# Designing a minibinder against uridine phosphorylase

The target is uridine phosphorylase from Gammaproteobacteria, an enzyme that cleaves uridine to salvage its base. The site is an exposed strand edge with a helix lying beside it, and the binder is a 64-residue miniprotein.

Target sequence: MEELAQLGIRTFLRIGTTGAIQPHINVGDVLVTTASVRLDGASLHFAPMEFPAVADFACTTALVEAAKSIGATTHVGVTASSDTFYPGQERYDTYSGRVVRRFKGSMEEWQAMGVMNYEMESATLLTMCASQGLRAGMVAGVIVNRTQQEIPNAETMKQTESHAVKIVVEAARRLL

Starting binder: LKITVEVKTAPDGRRYLEAILIDGDRPVVIIQPLPEPEEGQTPAEVDAIDQEHKQELSDALYAN

Predicted complex (target, then binder):
Amino acid sequence: MEELAQLGIRTFLRIGTTGAIQPHINVGDVLVTTASVRLDGASLHFAPMEFPAVADFACTTALVEAAKSIGATTHVGVTASSDTFYPGQERYDTYSGRVVRRFKGSMEEWQAMGVMNYEMESATLLTMCASQGLRAGMVAGVIVNRTQQEIPNAETMKQTESHAVKIVVEAARRLL
Amino acid sequence: LKITVEVKTAPDGRRYLEAILIDGDRPVVIIQPLPEPEEGQTPAEVDAIDQEHKQELSDALYAN
């Protein structure tokens, strides 16, 4: 990231996969992140906790329009961005069976606030870019829904990834 | 318009695709994570999967 910015690069788009936490979001849908809940540690190296992990408006607009242009069912909103797959996303199917107090009940809390999904990169990316005047956008394909069974099939995952690739490519062209 | 696509490895060992699109003075970077190796996959099999993903992103970038 720093090396690319030193070379004059100012716009960064990230593709991801994600687990939705709202019942109206379906596997195969596309999520465009406007801002992230900072559940990571790395973003504190770039900005104090009060600073929002916010996506660039032009990047967000380009991603939404690109998603619509290919007919993808699209949701736009807030993402919870954790450092870990299990405790940070309140999963108890582990060796210890425990989740630290900071994260107990947290999924229900994010759901009540309208948070769409969990993933693990956007808080760092969005904070780093926003605090340095760089443009960042985040798009993710939904591969599981935490309000349902978490058993995606390989065909659906591949189709979801292909959609995300087409979306990010089209968004990038709109941002040139 | 200049396009490059490379497989990169982060310091933590995770692999990703980095595509750089340059048209004048407004370059754009796309970051796409690559799948983690599955149990039993050889390094050659992982590399082949990475190259398939790289080709898919490249094809999408050149489609117009």
């Amino acid at each position: 990231m720093e090396e690319l910015a030193q070379l004059g690069i100012r716009t960064f788009l990230r593709i991801g996969t994600t687990g939705a936490i709202q019942p109206h979001i379906n596997v195969g849908d596309v999520l465009v992140t406007t801002a992230s809940v900072r559940l990571d540690g790395a973003s504190l190296h770039f900005a104090p906790m009060e600073f929002p992990a916010v996506a660039d408006f032009a990047c967000t607009t380009a991603l939404v329009e690109a998603a619509k242009s290919i007919g993808a069912t699209t949701h736009v909103g807030v993402t919870a961005s954790s450092d870990t797959f299990y405790p940070g996303q309140e999963r108890y199917d582990t060796y210890s069976g425990r989740v630290v107090r900071r994260f107990k009940g947290s999924m229900e809390e994010w759901q009540a606030m309208g948070v769409m999904n969990y993933e693990m990169e956007s808080a760092t990316l969005l904070t780093m870019c926003a605090s340095q005047g760089l443009r960042a956008g985040m798009v993710a394909g939904v591969i599981v829904n935490r309000t349902q069974q978490e058993i995606p099939n390989a065909e659906t995952m591949k189709q979801t990834e292909s959609h995300a690739v087409k979306i990010v490519v089209e968004a990038a062209r709109r941002l040139l | 318009l200049k396009i490059t696509v490379e497989v990169k490895t982060a310091p933590d060992g995770r692999r990703y695709l980095e595509a750089i699109l340059i048209d004048g003075d407004r370059p754009v970077v796309i970051i796409q994570p690559l799948p983690e190796p599955e149990e039993g996959q050889t390094p050659a099999e992982v590399d082949a999967i990475d190259q398939e993903h790289k080709q898919e992103l490249s094809d999408a970038l050149y489609a117009n």

Nothing here comes from an assay: all structures and effects on binding are model predictions.

The binder's third strand pairs with the target's strand, with binder V29 and I31 making backbone hydrogen bonds to target T11, L13 and I15. Binder V28 and I30 pack against a largely hydrophobic surface that includes target L13, I15, V168, V169 and A172. The binder's helix also reaches the target's helix.

Each design below is made from, and compared with, the working design, meaning the best so far. Swaps always refer to the binder.

## H53Y

H53, in the binder's helix, only grazes target E161. The likely effect of H53Y is that binding gets stronger.

The tyrosine both packs against E161 and hydrogen-bonds to it. Its longer reach and its hydroxyl, a good donor to a carboxylate, probably close a gap that histidine leaves. This becomes the working design.

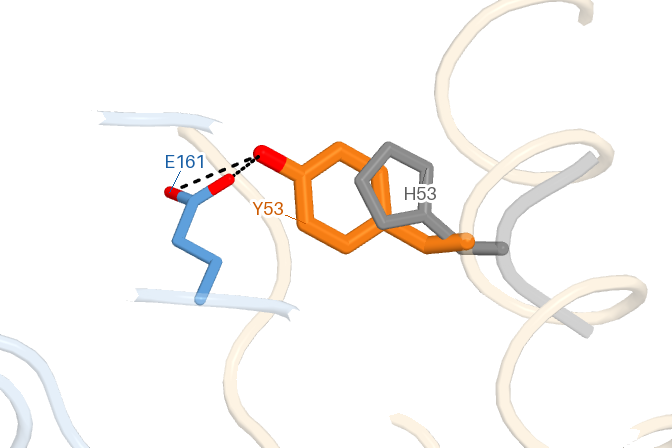
H53Y beside target E161, with the old side chain in gray, the new one in orange and target residues in blue. In every panel, a dashed line is a polar contact in that particular model; some don't hold up in repeat predictions, and the text doesn't count them.

## R14I

Binder R14, on the second strand, forms a salt bridge with target E121. R14I is predicted to have a neutral influence on binding.

Isoleucine makes no lasting contact with the target, so the bridge seems dispensable. Exposed ion pairs often gain little over contact with water. The working design keeps its arginine.

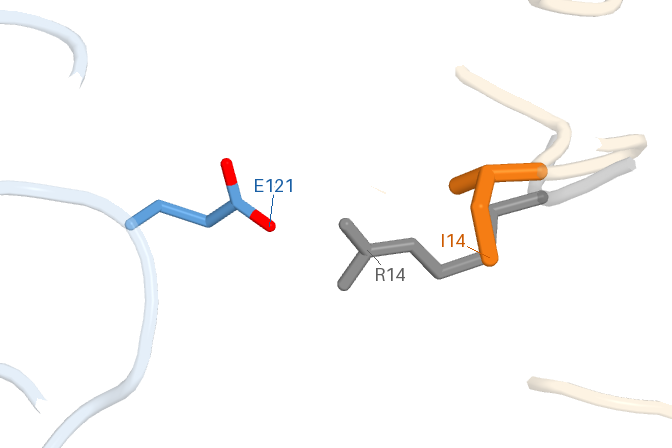
R14I, shown with target E121.

## R14F/E18K

Here binder R14, the partner of target E121, changes along with E18, which packs against target L4. When binding is assessed in the model, this variant binds less strongly than the working design.

F14 only brushes the target's own R14, and K18 has little contact with L4. Since R14I gives up the salt bridge without harm, the cost more likely comes from the aromatic ring, or from the charge reversal and looser packing at 18. Neither swap is kept.

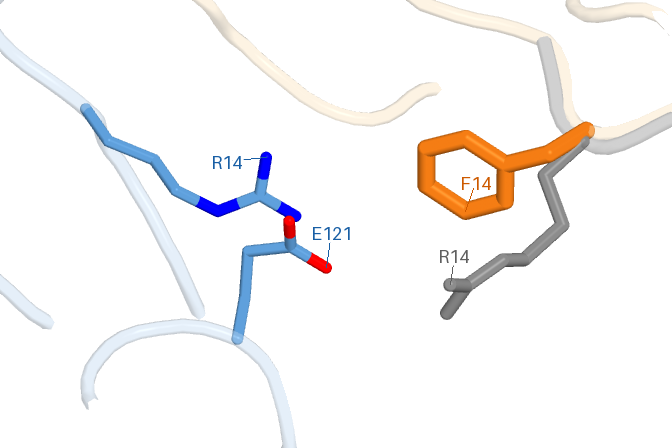
R14F, shown with target R14 and E121.

## D23G/R26N

Both loop residues pack against target L176, and binder R26 also sits close to the like charge of target R135. After D23G/R26N, the binder is expected to gain affinity over the working design.

N26 still packs against L176, while G23 lets go of the target. A neutral asparagine plausibly relieves repulsion from R135, and glycine may ease the loop's turn, but their contributions cannot be separated. Both join H53Y in the working design.

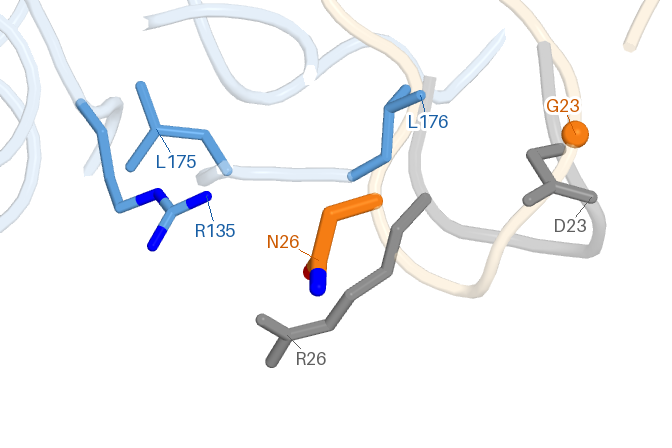
R26N and D23G near target R135, L175 and L176.

## P27S/E56M

Binder P27 packs against target I9. E56, in the binder's helix, forms a salt bridge with target K158 and a hydrogen bond with S162. The prediction is that P27S/E56M leaves binding unchanged.

S27 lightly touches target G8 through T11 and L176, and M56 packs against S162. Binder E52 takes over the bridge to K158, and A60 settles against target V169. These gains may offset the losses. The pair is not adopted.

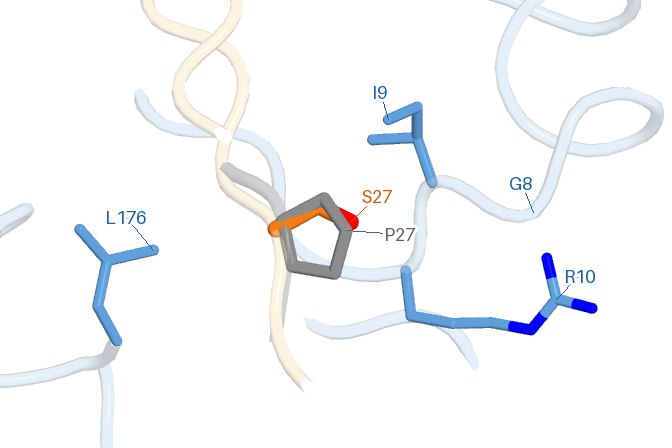
P27S among target G8, I9, R10 and L176.

## E56M

Now E56 changes alone, giving up its polar bonds to target K158 and S162. The likely effect is that binding gets neither stronger nor weaker.

Methionine again packs against S162, this time with no replacement bridge. A flexible nonpolar chain apparently serves about as well as glutamate, and the comparison suggests that P27S also matters little. E56 stays.

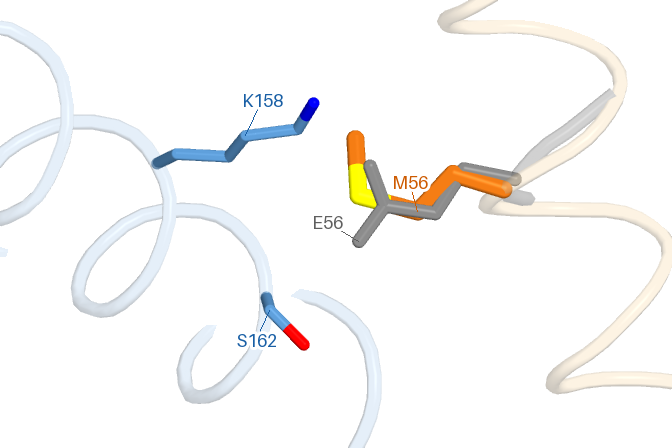
E56M beside target K158 and S162.

## G23E/Q32W

Binder G23 has no persistent target contact, while Q32, on the pairing strand, packs against target I15. In the model, G23E/Q32W disfavors binding.

W32 packs against target I15 and V165, binder P33 meets target R14, and E23 grazes L176. Meanwhile binder E56 loses its bridge to K158. Added contact is no guarantee of improvement: the large ring may crowd the neighboring helices, or the loop may suffer from losing glycine and regaining an acid. Both swaps are dropped.

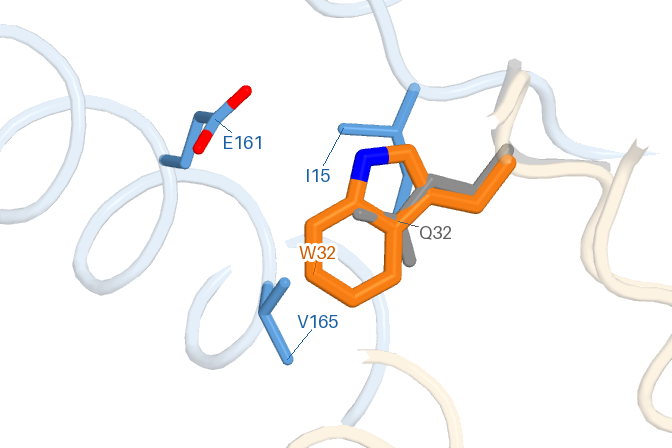
Q32W with target I15, E161 and V165.

## L21Q/E56I

Binder L21, on the second strand, lightly touches target A172 and L176, and E56 bonds to K158 and S162. This variant is predicted to bind far less strongly than the working design.

Q21 packs against L176, but I56 makes no stable contact. Binder V28 loses target L175 and L176, and I30 loses V169, although binder N64 gains contacts with V169 and R173.

Given E56M, the missing salt bridge is an unlikely explanation by itself. A polar glutamine may unsettle the hydrophobic cluster, or the branched isoleucine may fit the helix poorly. The working design stands.

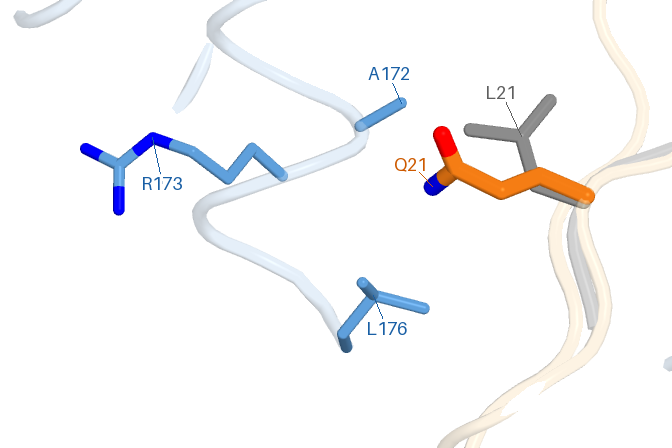
L21Q near target A172, R173 and L176.

## E6A

Binder E6, on the first strand, does not engage the target. After E6A, predicted affinity is on a par with the working design.

Alanine makes no contact either, as one expects away from the interface. Binder A60 picks up packing against target V169, to no evident benefit. The swap is not kept.

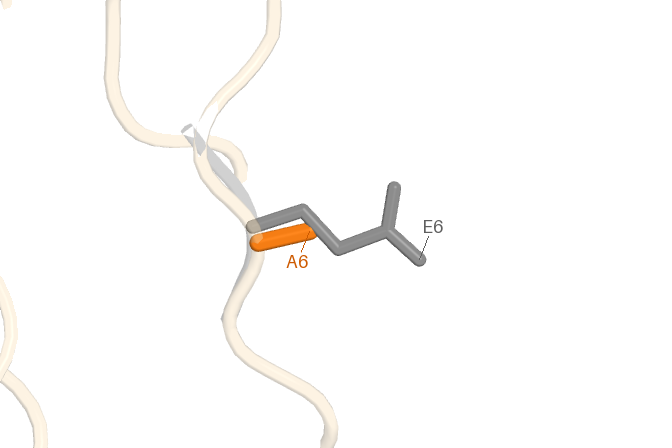
E6A, with no target residue close enough to draw.

## L1M/P43D

L1, the binder's first residue, grazes target L176, and P43, in its helix, has no regular target contact. The model suggests that L1M/P43D leaves binding unchanged.

M1 touches L176 just as lightly, D43 stays clear of the target, and binder E56 adds packing against S162. Both positions seem too peripheral to matter much, and neither swap is retained.

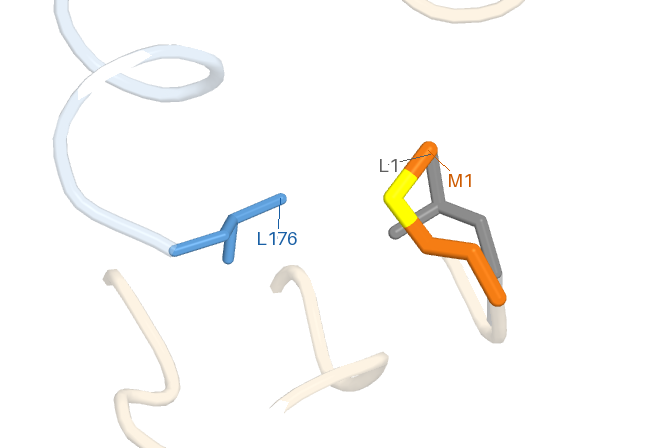
L1M beside target L176.

## L1M

The leucine that brushes target L176 now changes by itself. The likely effect is that binding neither improves nor declines.

Methionine keeps that faint contact, and binder N64 packs against target R173. Exchanging similar nonpolar side chains at a chain end probably alters little buried surface. L1 stays.

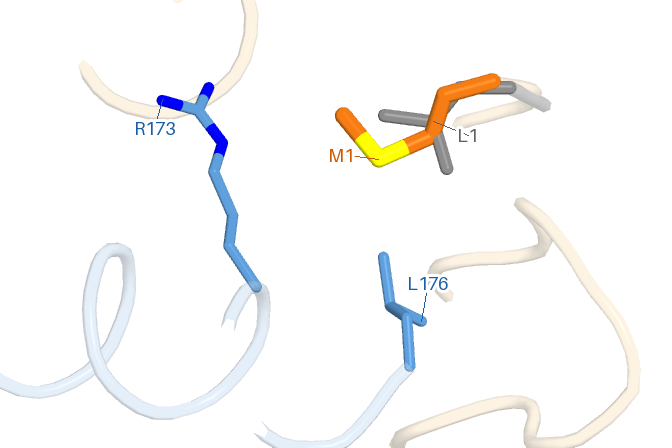
L1M with target R173 and L176.

## V28A

Binder V28 sits in the middle of the site, packed against target T11, L13, A172, L175 and L176. V28A has a neutral predicted influence on binding.

Alanine retains only T11. However, binder P27 gains backbone hydrogen bonds to target R10 and T11, and N26 packs against R135. The smaller side chain may let the strand draw closer, trading packing for longer backbone pairing. The working design keeps valine.

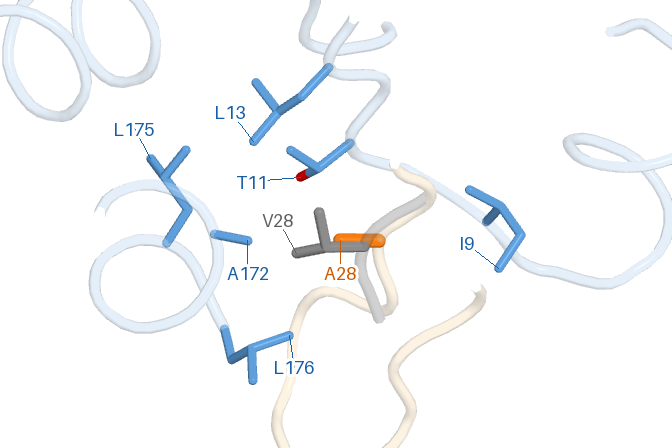
V28A among target I9, T11, L13, A172, L175 and L176.

## G24M/Y53S

Binder G24, in a loop, just reaches target L176, and Y53 packs against and hydrogen-bonds to E161. Assessed computationally, this variant binds less strongly than the working design.

Neither new residue holds a target contact, and binder E56 loses its bridge to K158. Serine has a hydroxyl but presumably cannot carry it as far as E161, which agrees with the H53Y result. Losing the loop glycine may also contribute. Both swaps are discarded.

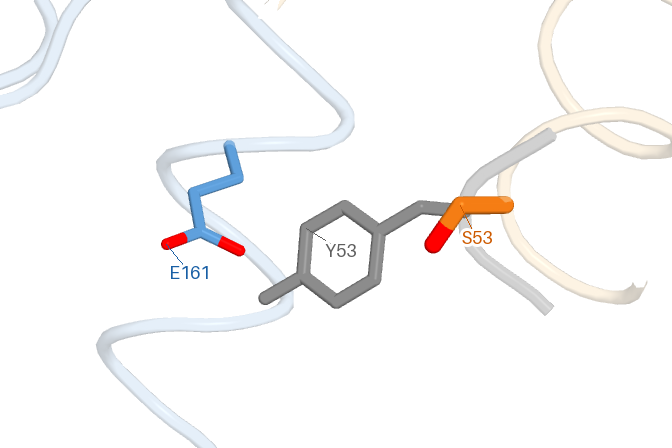
Y53S, shown with target E161.

## L1M/S58L

Binder L1 grazes target L176, while S58, in the helix, makes no sustained contact. After L1M/S58L, the binder is expected to match the working design in affinity.

M1 behaves as before, and L58 does not engage the target. A larger hydrophobic side chain presumably adds little when it has nothing on the target to pack against. The pair is not carried forward.

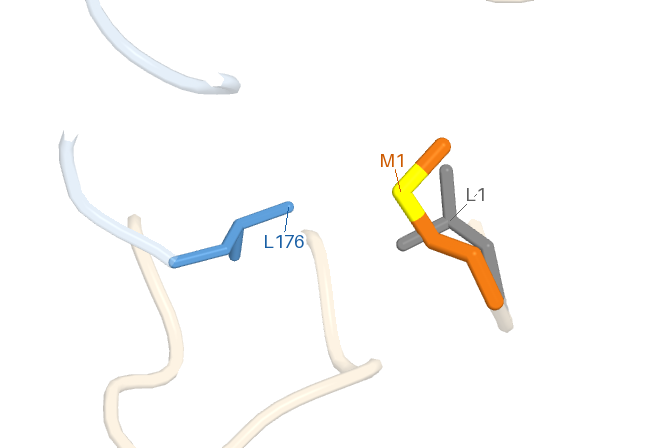
L1M next to target L176.

## V28H/E56K

Binder V28 nestles among target T11, L13, A172, L175 and L176, and E56 pairs with K158 and S162. The prediction is that V28H/E56K greatly weakens binding.

The model cannot place this variant on the target with confidence, so its contacts are unknown. Histidine may be too bulky and polar for a spot that accepts valine or alanine, and lysine would bring a like charge toward K158. Either or both could be responsible, and neither is kept.

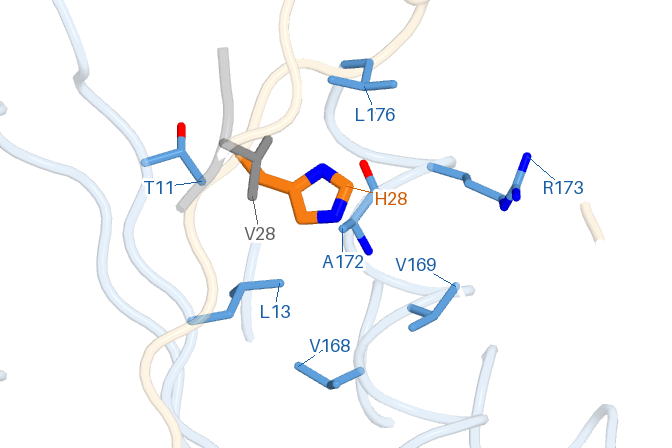
V28H, with the variant laid onto the earlier design's pose, among target T11, L13, V168, V169, A172, R173 and L176.

## E56M/S58L

E56, bonded to target K158 and S162, changes together with S58, which has no steady partner on the target. The likely effect is that binding stays about the same.

M56 now only skims target V165, and L58 again makes no contact. This supports the inference that the polar bonds at 56 are optional. The working design is unchanged.

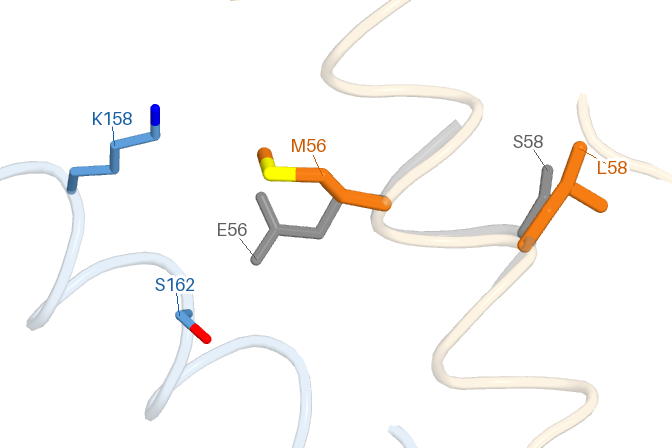
E56M and S58L, shown with target K158 and S162.

## V29A/A60P

Binder V29 packs against target L4, I9 and F12 and makes backbone hydrogen bonds to T11 and L13. A60, late in the helix, lightly touches target V165, V169 and R173. Together, the swaps have a neutral computed influence on binding.

A29 keeps the backbone bonds and F12, while P60 packs against V169 and makes a backbone hydrogen bond to R173. Binder I20 gains target L4 and E52 bridges to K158, but I30 loses V169 and E56 loses its bond to S162. The intact strand pairing and new contacts may balance the losses. Neither swap is adopted.

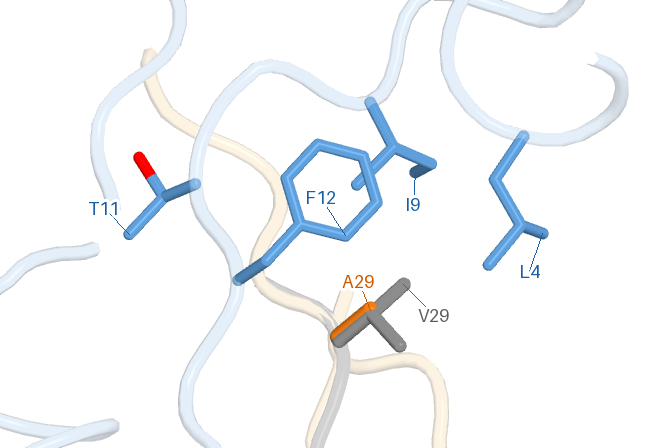
V29A among target L4, I9, T11 and F12.

## The resulting design

The best design overall carries D23G/R26N/H53Y. It is predicted to bind better than the starting binder, and its interface is modelled with confidence.

Its sequence: LKITVEVKTAPDGRRYLEAILIGGDNPVVIIQPLPEPEEGQTPAEVDAIDQEYKQELSDALYAN

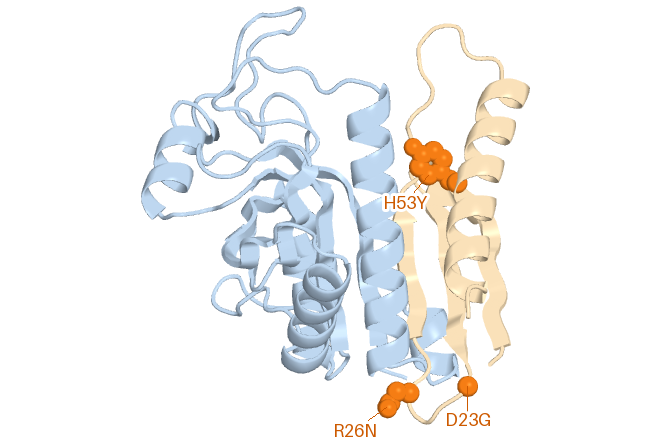
The final complex, with the target in pale blue, the binder in pale orange and side chains that differ from the start as orange spheres.

## What this target wants

The predictions favor a binder that pairs a strand with the target's T11 to I15 edge, through the backbone of binder positions 29 and 31. Nonpolar side chains at 28 through 31 cover the surrounding surface, and binder L61 packs against target V169. Alanine is tolerated at 28, and at 29 alongside A60P, with other contacts appearing in each case.

The gains come at the margins. Position 53 favors tyrosine, which can reach, pack against and hydrogen-bond to target E161. The loop near target R135 and L176 favors glycine at 23 together with neutral asparagine at 26. The salt bridges from binder 14 and 56 appear replaceable, and the swaps tried at 1, 6, 43 and 58 make little difference.

What to avoid is less certain, because every predicted loss involves paired swaps. The results argue for caution with polar residues at 21 and 28, large rings at 14 and 32, lysine at 18 or 56, isoleucine at 56, a short side chain at 53, and replacing the loop glycines at 23 and 24.